# Shaping a minibinder against a HEPN domain-containing protein

The target was a HEPN domain-containing protein from Cyanophyceae.

Target sequence: MSSEIIDRIQKACDSLRAAQLLLGEGLPDFAMSRAYYTMFYVAEAFLISRDFRFSSHSATISAFGREFIKPKELPVEFHQFLLQAFQSRAIGDYGACGSIEIEEAQIHIERAQKFIDLANNYFQVEPDPDK

Starting binder sequence: SEEEEEIKKLIIKIFKIIVKILKEAKKEIKDPDVKKLFEDNIQLYEKLIEKLKKAPATKKFIKNARKAVELALEQLEFLGEVYEEELEKQ

Co-folded model of the target and the binder:
């Protein structure tokens, strides 16, 4: 597993931990933002494993769909989780109306955990011959 | 401002057109997993339109809404490729 992939997974884990702490402090908008970055860093790790790198969030999200979701290599729900998190973060940050609620942030954190689990299964299981 | 409100209306119209395109494409799709992918995207953009209608038309809003449009257009290209491949199988 390349150092770049390890770095992205570590950033994802750090972001998830931050999201959980921020939610516990009653800051769901910030928690949601960190949950998004958890999912985004995992998507980057998958793309780096196929030698793809992009300079924009939208290109990264679209390529994740093209490389992993379209050929049905990963469950379609992960594409939707990432898209919903991006759009909610991008739009929710702009006005006082429609602020992210605690319940919505919790949903995104749970989805972000599923992204971490997906990456751990995909990247770490291959070296383990008997588990 | 009036300029920013006009841009907001255009952005909302773009998302409505995307929803219309996806709904028409979904009618031609038989594979339930692909149909679900299209339905999920339709619902995503319908929810986004409602959020956009409620948001004030500030410069910050317009900047970030343009990024959402950029992503939506890239996703439409992706979904178009999925659609074309699905029709070839049918």
């Amino acid at each position: 597993m390349s150092s770049e992939i390890i770095d992205r997974i570590q950033k994802a884990c750090d972001s998830l931990r931050a999201a959980q702490l921020l939610l516990g402090e009653g800051l769901p908008d910030f928690a949601m933002s960190r949950a998004y970055y958890t999912m985004f860093y995992v998507a980057e790790a998958f793309l780096i494993s196929r030698d793809f790198r992009f300079s924009s969030h939208s290109a990264t999200i679209s390529a994740f769909g093209r490389e992993f979701i379209k050929p049905k290599e990963l469950p379609v729900e992960f594409h939707q989780f990432l898209l919903q998190a991006f759009q909610s973060r991008a739009i929710g940050d702009y006005g006082a109306c429609g602020s992210i609620e605690i319940e919505e942030a919790q949903i995104h954190i749970e989805r972000a955990q599923k992204f971490i689990d997906l990456a751990n299964n995909y990247f770490q299981v291959e070296p383990d011959p008997d588990k | 401002s009036e300029e920013e409100e006009e841009i907001k209306k255009l952005i909302i119209k773009i998302f409505k057109i995307i929803v219309k395109i996806l709904k028409e494409a979904k009618k031609e799709i038989k594979d339930p997993d692909v149909k679900k992918l299209f339905e999920d995207n339709i619902q995503l953009y319908e929810k986004l339109i409602e959020k956009l209608k409620k948001a004030p038309a500030t410069k910050k809003f317009i900047k970030n809404a343009r990024k959402a449009v950029e992503l939506a257009l890239e996703q439409l290209e992706f979904l178009g490729e999925v659609y074309e491949e699905e029709l070839e199988k049918q």

All structures and outcomes came from computing and comparing predicted complexes, and none was measured.

## 1. Candidate E74D

Predicted binding after E74D was essentially unchanged. On binder helix 3, Glu74 had rested against target Ser58 and hydrogen-bonded to Ser62 and the backbone of Ala59. The shorter aspartate bonded to Ser58 instead, while binder Asp40 lost a backbone hydrogen bond with target Gln80. The new bond may have offset these losses. The starting design remained the reference, the best design so far.

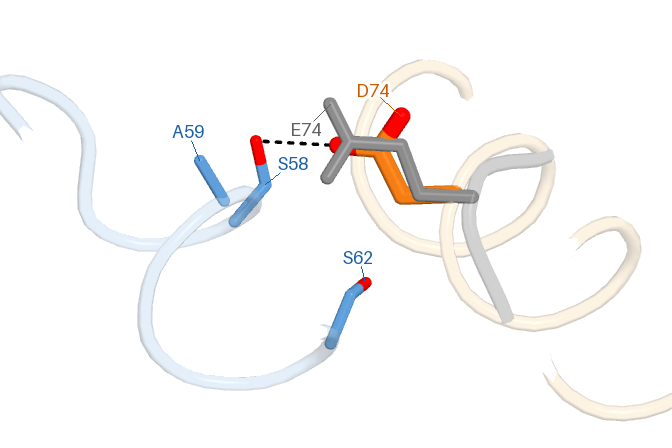
E74D near target Ser58, Ala59 and Ser62, with the old side chain in gray, the new one in orange and target residues in blue. Dashes in these pictures mark polar contacts in a single prediction; the discussion ignores those that don't recur across predictions.

## 2. Candidate L37I/Q75E

The L37I/Q75E variant showed about the same modelled binding as the reference. On binder helix 2, Ile37 covered target Val76 as leucine had. On helix 3, Glu75 stayed against target Leu83 but lacked glutamine's hydrogen bonds to Ser62 and His79. Elsewhere, binder Lys51 reached target Ile91, while binder Asp40 and Glu85 lost polar links. Neither substitution was kept.

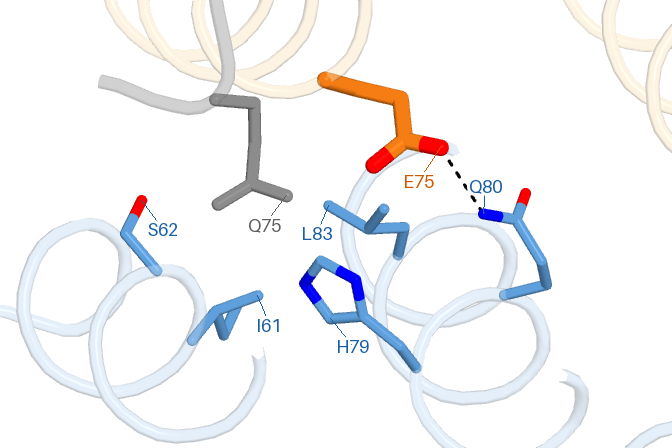
Q75E among target Ile61, Ser62, His79, Gln80 and Leu83.

## 3. Candidate E81D

With E81D swapped in, the design was expected to bind much like the reference. Binder Glu81, on helix 3, had formed salt bridges with target Arg66 and Lys70. Aspartate kept the negative charge but reached only Lys70, suggesting that the Arg66 bridge was dispensable here. Glutamate was retained.

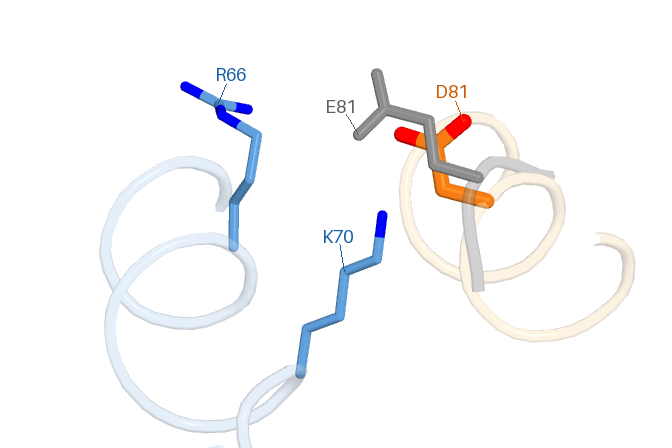
E81D beside target Arg66 and Lys70.

## 4. Candidate K20E/L44I/Q75E

Computed binding improved after K20E/L44I/Q75E. Binder position 20, on helix 1, had no lasting target contact before or after. On helix 2, the beta-branched Ile44 kept leucine's contacts with target Leu83 and Gln84 and added Gln80. Binder Glu75 hydrogen-bonded to target His79 but let go of Ser62 and Leu83. Binder Lys36 also met target Val76, and binder Asp40 lost its backbone hydrogen bond.

No single substitution could be credited, and all three went into the new reference.

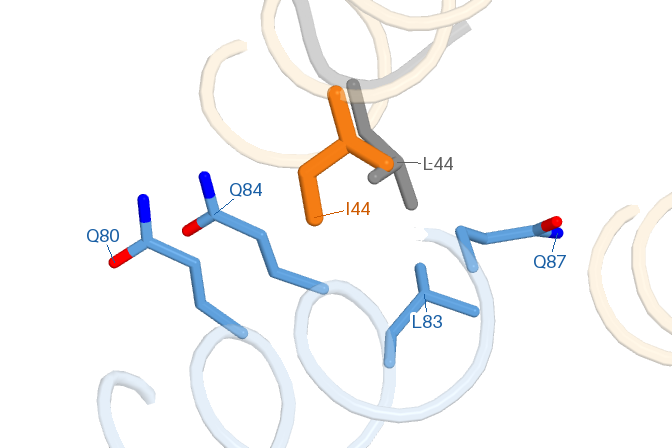
L44I with target Gln80, Leu83, Gln84 and Gln87.

## 5. Candidate L48Y

The L48Y variant showed reduced predicted binding. On binder helix 2, tyrosine lay against target Gln87 and Ile91 just as leucine had, although binder Lys36 lost touch with target Val76. The local contacts did not explain the drop, but a bulky ring may have fitted less comfortably than an aliphatic chain. Leucine stayed.

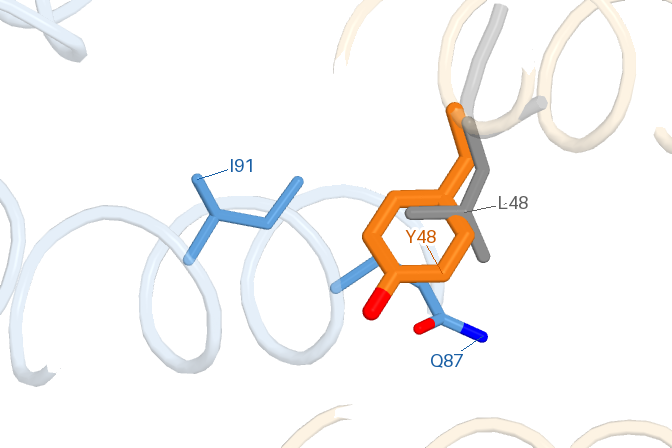
L48Y next to target Gln87 and Ile91.

## 6. Candidate D33A

Swapping in D33A gave a weaker binder in the prediction. Binder Asp33, on helix 2, had formed a salt bridge with Lys72 in a target loop. Alanine had no charge to offer, which plausibly accounted for the loss, though the new complex was too uncertain for its contacts to be read. The candidate was dropped.

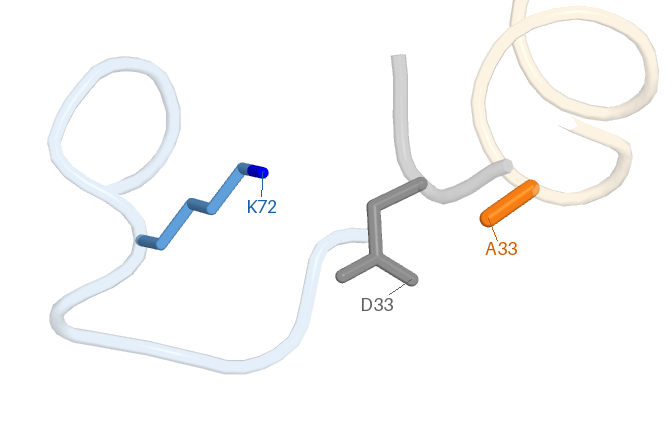
D33A and target Lys72.

## 7. Candidate E85K

Modelled binding fell sharply after E85K. On binder helix 3, Glu85 had formed a salt bridge with target Lys70, and the variant could not be placed reliably on the target. Reversing the charge probably turned an attraction into repulsion between two lysines. The reference kept Glu85.

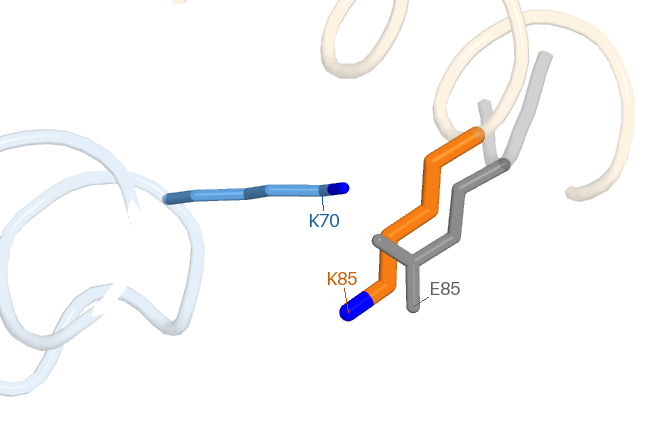
E85K and target Lys70.

## 8. Candidate D31N/L71F

The D31N/L71F variant showed greatly reduced computed binding and had no dependable bound structure. Asp31, in a binder loop, had formed a salt bridge with target Lys72. Binder Leu71, on helix 3, had nestled among target Ser58, Ile61, Leu83 and Phe86. Asparagine removed a charge and phenylalanine may have crowded a largely hydrophobic site, so either could have been responsible. Both were discarded.

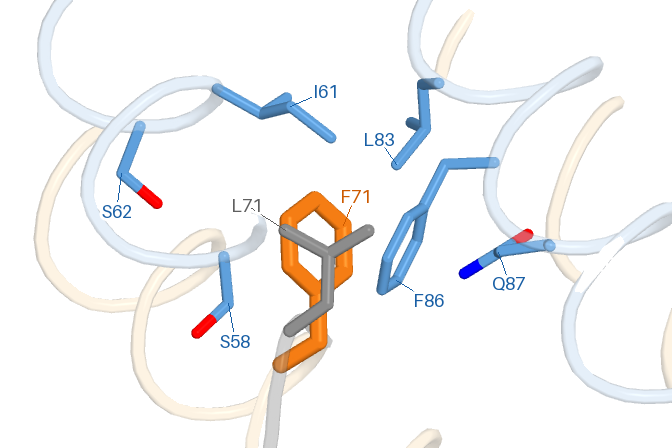
L71F among target Ser58, Ile61, Ser62, Leu83, Phe86 and Gln87.

## 9. Candidate N41Y

With N41Y, the design was predicted to bind more weakly. Asn41, on binder helix 2, had only grazed target His79 and Leu83. Such light contact need not have meant spare room, and tyrosine may have been too large, although its uncertain placement left that unconfirmed. The reference stood.

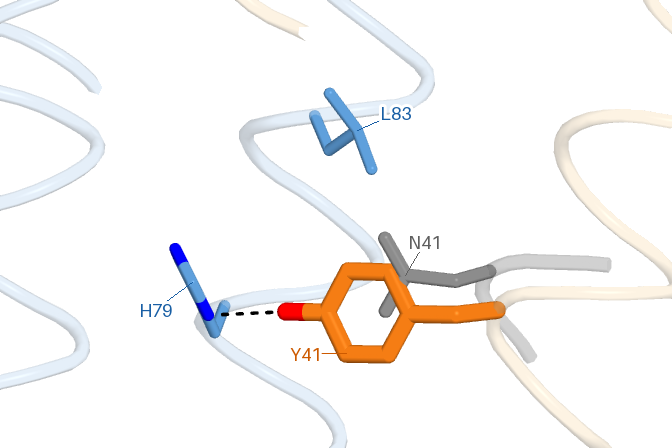
N41Y near target His79 and Leu83.

## 10. Candidate D40E

Predicted binding declined after D40E. On binder helix 2, both aspartate and glutamate leaned against target Gln80, so the contacts gave no clear explanation. The extra methylene may have added flexibility without reaching a new partner. The substitution was not kept.

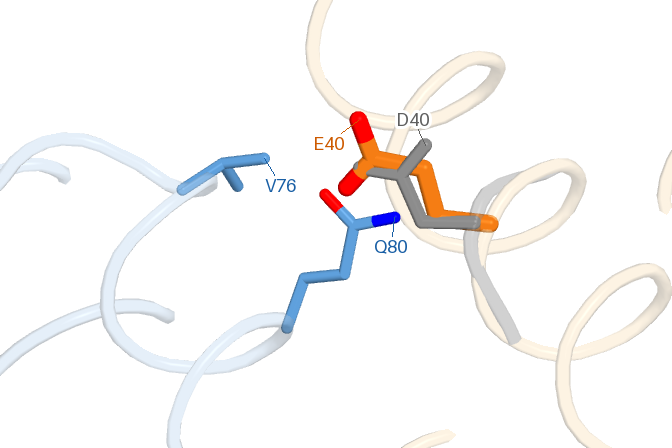
D40E beside target Val76 and Gln80.

## 11. Candidate E81D/V82Q

The E81D/V82Q variant showed far weaker modelled binding, and its position on the target was unresolved. On binder helix 3, Glu81 had bridged target Arg66 and Lys70, while binder Val82 had lain against that same lysine. E81D alone had been tolerated in the earlier reference, which pointed toward the swap of nonpolar valine for a longer, polar chain, or toward the combination. Neither was carried forward.

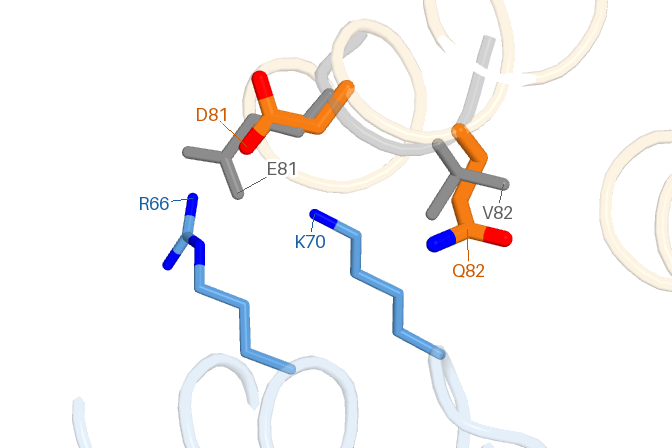
E81D/V82Q with target Arg66 and Lys70.

## 12. Candidate D31A/E75R

Swapping in D31A/E75R left a much weaker predicted binder, with no trustworthy bound arrangement. Alanine removed the acid that had linked the binder's loop to target Lys72. Arginine replaced binder Glu75, a hydrogen-bond partner of target His79, with a longer and oppositely charged chain. Both were plausible causes, and the pair was set aside.

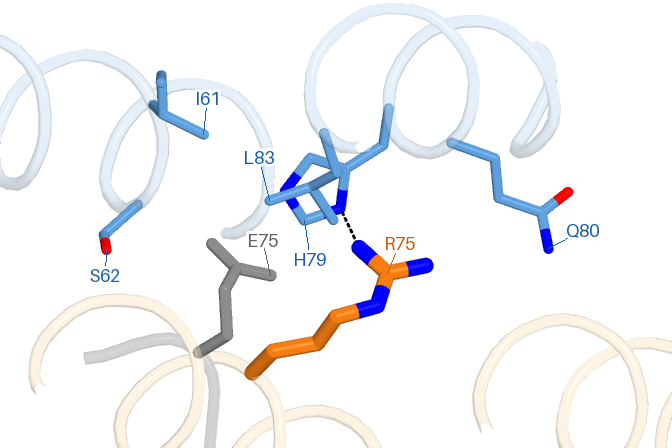
E75R among target Ile61, Ser62, His79, Gln80 and Leu83.

## 13. Candidate A68S

Computed binding improved greatly after A68S. Ala68, on binder helix 3, had merely brushed target Phe86 and Gln87. Serine formed hydrogen bonds with Gln87, including through backbone atoms. Farther away, binder Asp33 replaced Lys36 against target Val76.

The hydroxyl probably gave the glutamine a polar partner while adding very little bulk. This candidate became the reference.

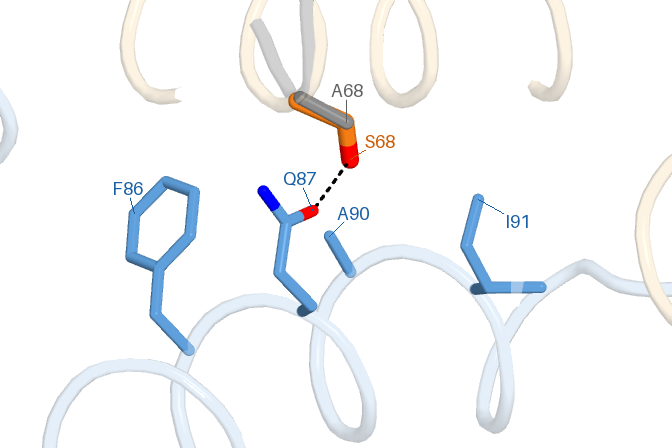
A68S with target Phe86, Gln87, Ala90 and Ile91.

## 14. Candidate D40N

The D40N variant showed improved predicted binding. Binder Asn40 sat against target Gln80 as aspartate had, while distant target Tyr94 gained a contact with binder Ala55 and a hydrogen bond from binder Ser68. Together with D40E, this suggested that a short, neutral amide suited position 40 better than either acid, though the local contacts did not show why. D40N joined the reference.

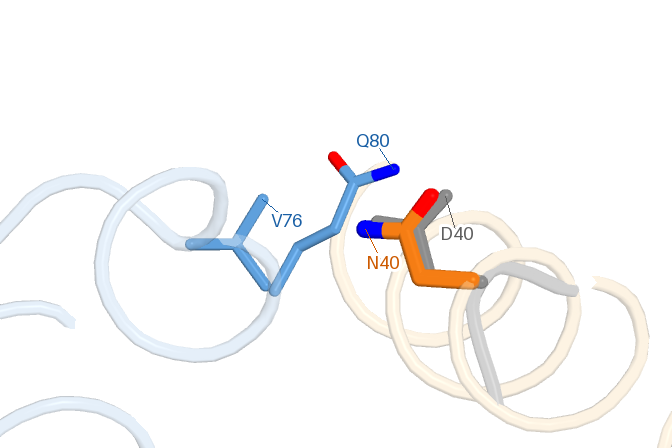
D40N beside target Val76 and Gln80.

## 15. Candidate E74D

With E74D in this newer reference, the design was expected to bind more weakly. Binder Glu74 now only skimmed target Ser58 and Ser62. Aspartate again hydrogen-bonded to Ser58, but binder Ser68 lost its bond to target Tyr94, which may have contributed. A substitution that had been neutral in one background thus carried a cost in another, and Glu74 stayed.

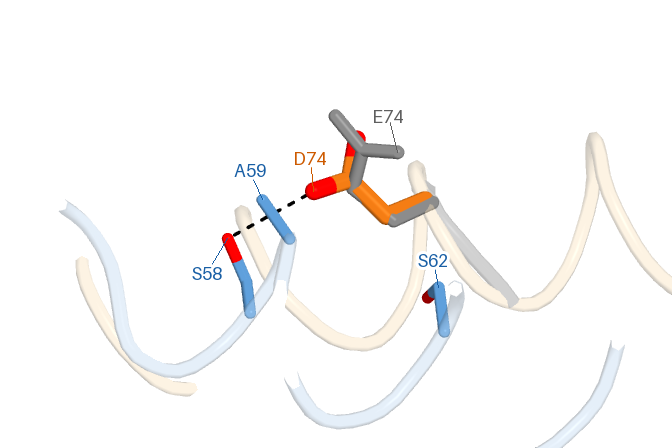
E74D near target Ser58, Ala59 and Ser62.

## 16. Candidate N41R/E75N/K89E

Modelled binding dropped steeply after N41R/E75N/K89E, and no reliable complex emerged. Binder Asn41 had lightly touched target His79 and Leu83, while binder Glu75 had pressed against both and hydrogen-bonded to His79. Lys89, at the end of binder helix 3, had no persistent partner. Arginine may have crowded this patch, or asparagine may have been too short to replace glutamate, but the effects could not be separated. All three were discarded.

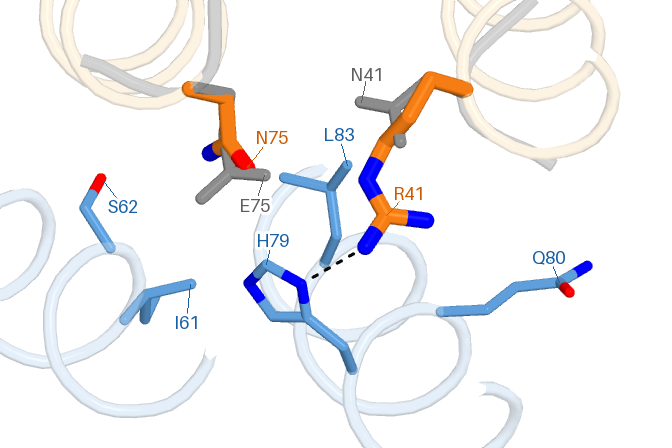
N41R/E75N among target Ile61, Ser62, His79, Gln80 and Leu83.

## 17. Candidate F61L

The F61L variant showed little change in computed binding. Phe61, on binder helix 3, had rested against target Tyr94, whereas leucine only grazed Ile91. Binder Leu52, Asn64 and Ala65 also left Tyr94, but binder Pro56 met it, and binder Lys51 and Leu52 reached target Asp93 and Ile91, respectively. This target loop seemed to accept more than one packing arrangement. Phenylalanine was retained.

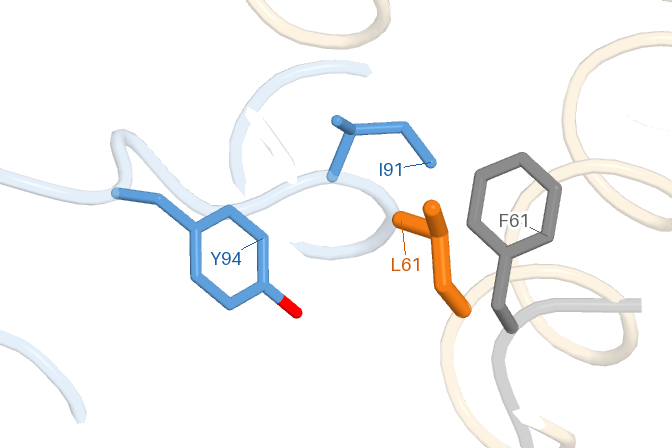
F61L next to target Ile91 and Tyr94.

## 18. Candidate N41H/L48I

Swapping in N41H/L48I produced a stronger predicted binder. On binder helix 2, His41 settled against target Leu83, which asparagine had scarcely reached, and Ile48 touched target Gln87 where leucine had touched Ile91. Binder Asp33, Pro56 and Ser68 gained packing with target Lys72, Tyr94 and Ile91, respectively, while binder Leu52, Asn64 and Ala65 left Tyr94.

Histidine's compact ring may have filled a space too tight for tyrosine or arginine, though neither substitution was tested alone. Both were carried forward.

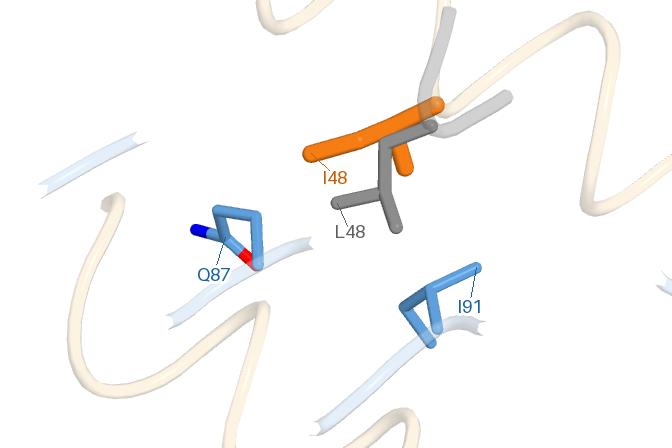
L48I next to target Gln87 and Ile91.

## The resulting design

Candidate 18 was the best overall. It carried K20E/D40N/N41H/L44I/L48I/A68S/Q75E and was predicted to bind far better than the starting design, through a confidently modelled interface.

Final binder sequence: SEEEEEIKKLIIKIFKIIVEILKEAKKEIKDPDVKKLFENHIQIYEKIIEKLKKAPATKKFIKNARKSVELALEELEFLGEVYEEELEKQ

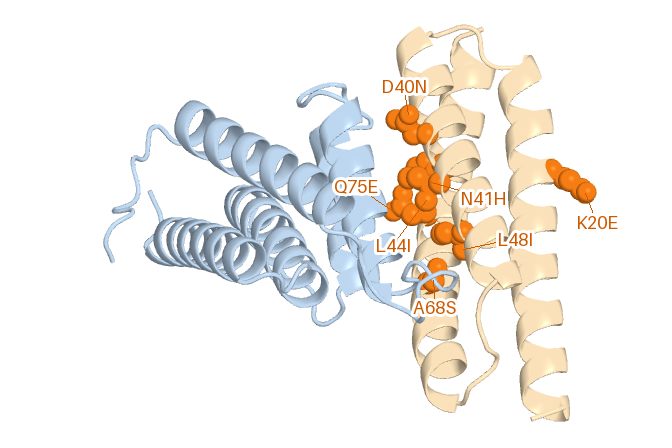
The whole final complex, with the target in pale blue, the binder in pale orange and side chains that differ from the start as orange spheres.

## What this target wanted from a binder

The predictions favored acidic binder residues facing the target's positive charges: Asp31 and Asp33 at Lys72, Glu81 at Arg66, and Glu85 at Lys70. Removing the charge at position 33 or reversing it at 85 was enough to lower predicted binding.

In the middle, the favored design placed aliphatic Ile44, Ile48 and Leu71 and compact His41 across the patch formed by target Ile61, Leu83, Phe86 and Gln87. Around it, binder Leu37 covered target Val76, binder Phe78 and Val82 lay along target Lys70, and binder Phe61, where leucine also served, met target Tyr94.

Among polar residues, the clearest preference was for a small hydroxyl at binder position 68, facing target Gln87. The predictions also favored a neutral amide at 40, beside target Gln80, and glutamate over aspartate at 74 in the later background. Binder Glu75 hydrogen-bonded to target Ser62 and His79, though its own contribution was never isolated.

They disfavored tyrosine at binder positions 41 and 48 and glutamate at 40. Neutral residues at 31, arginine at 41, phenylalanine at 71, arginine or asparagine at 75 and glutamine at 82 also looked worth avoiding, with less certainty because each appeared only in combination.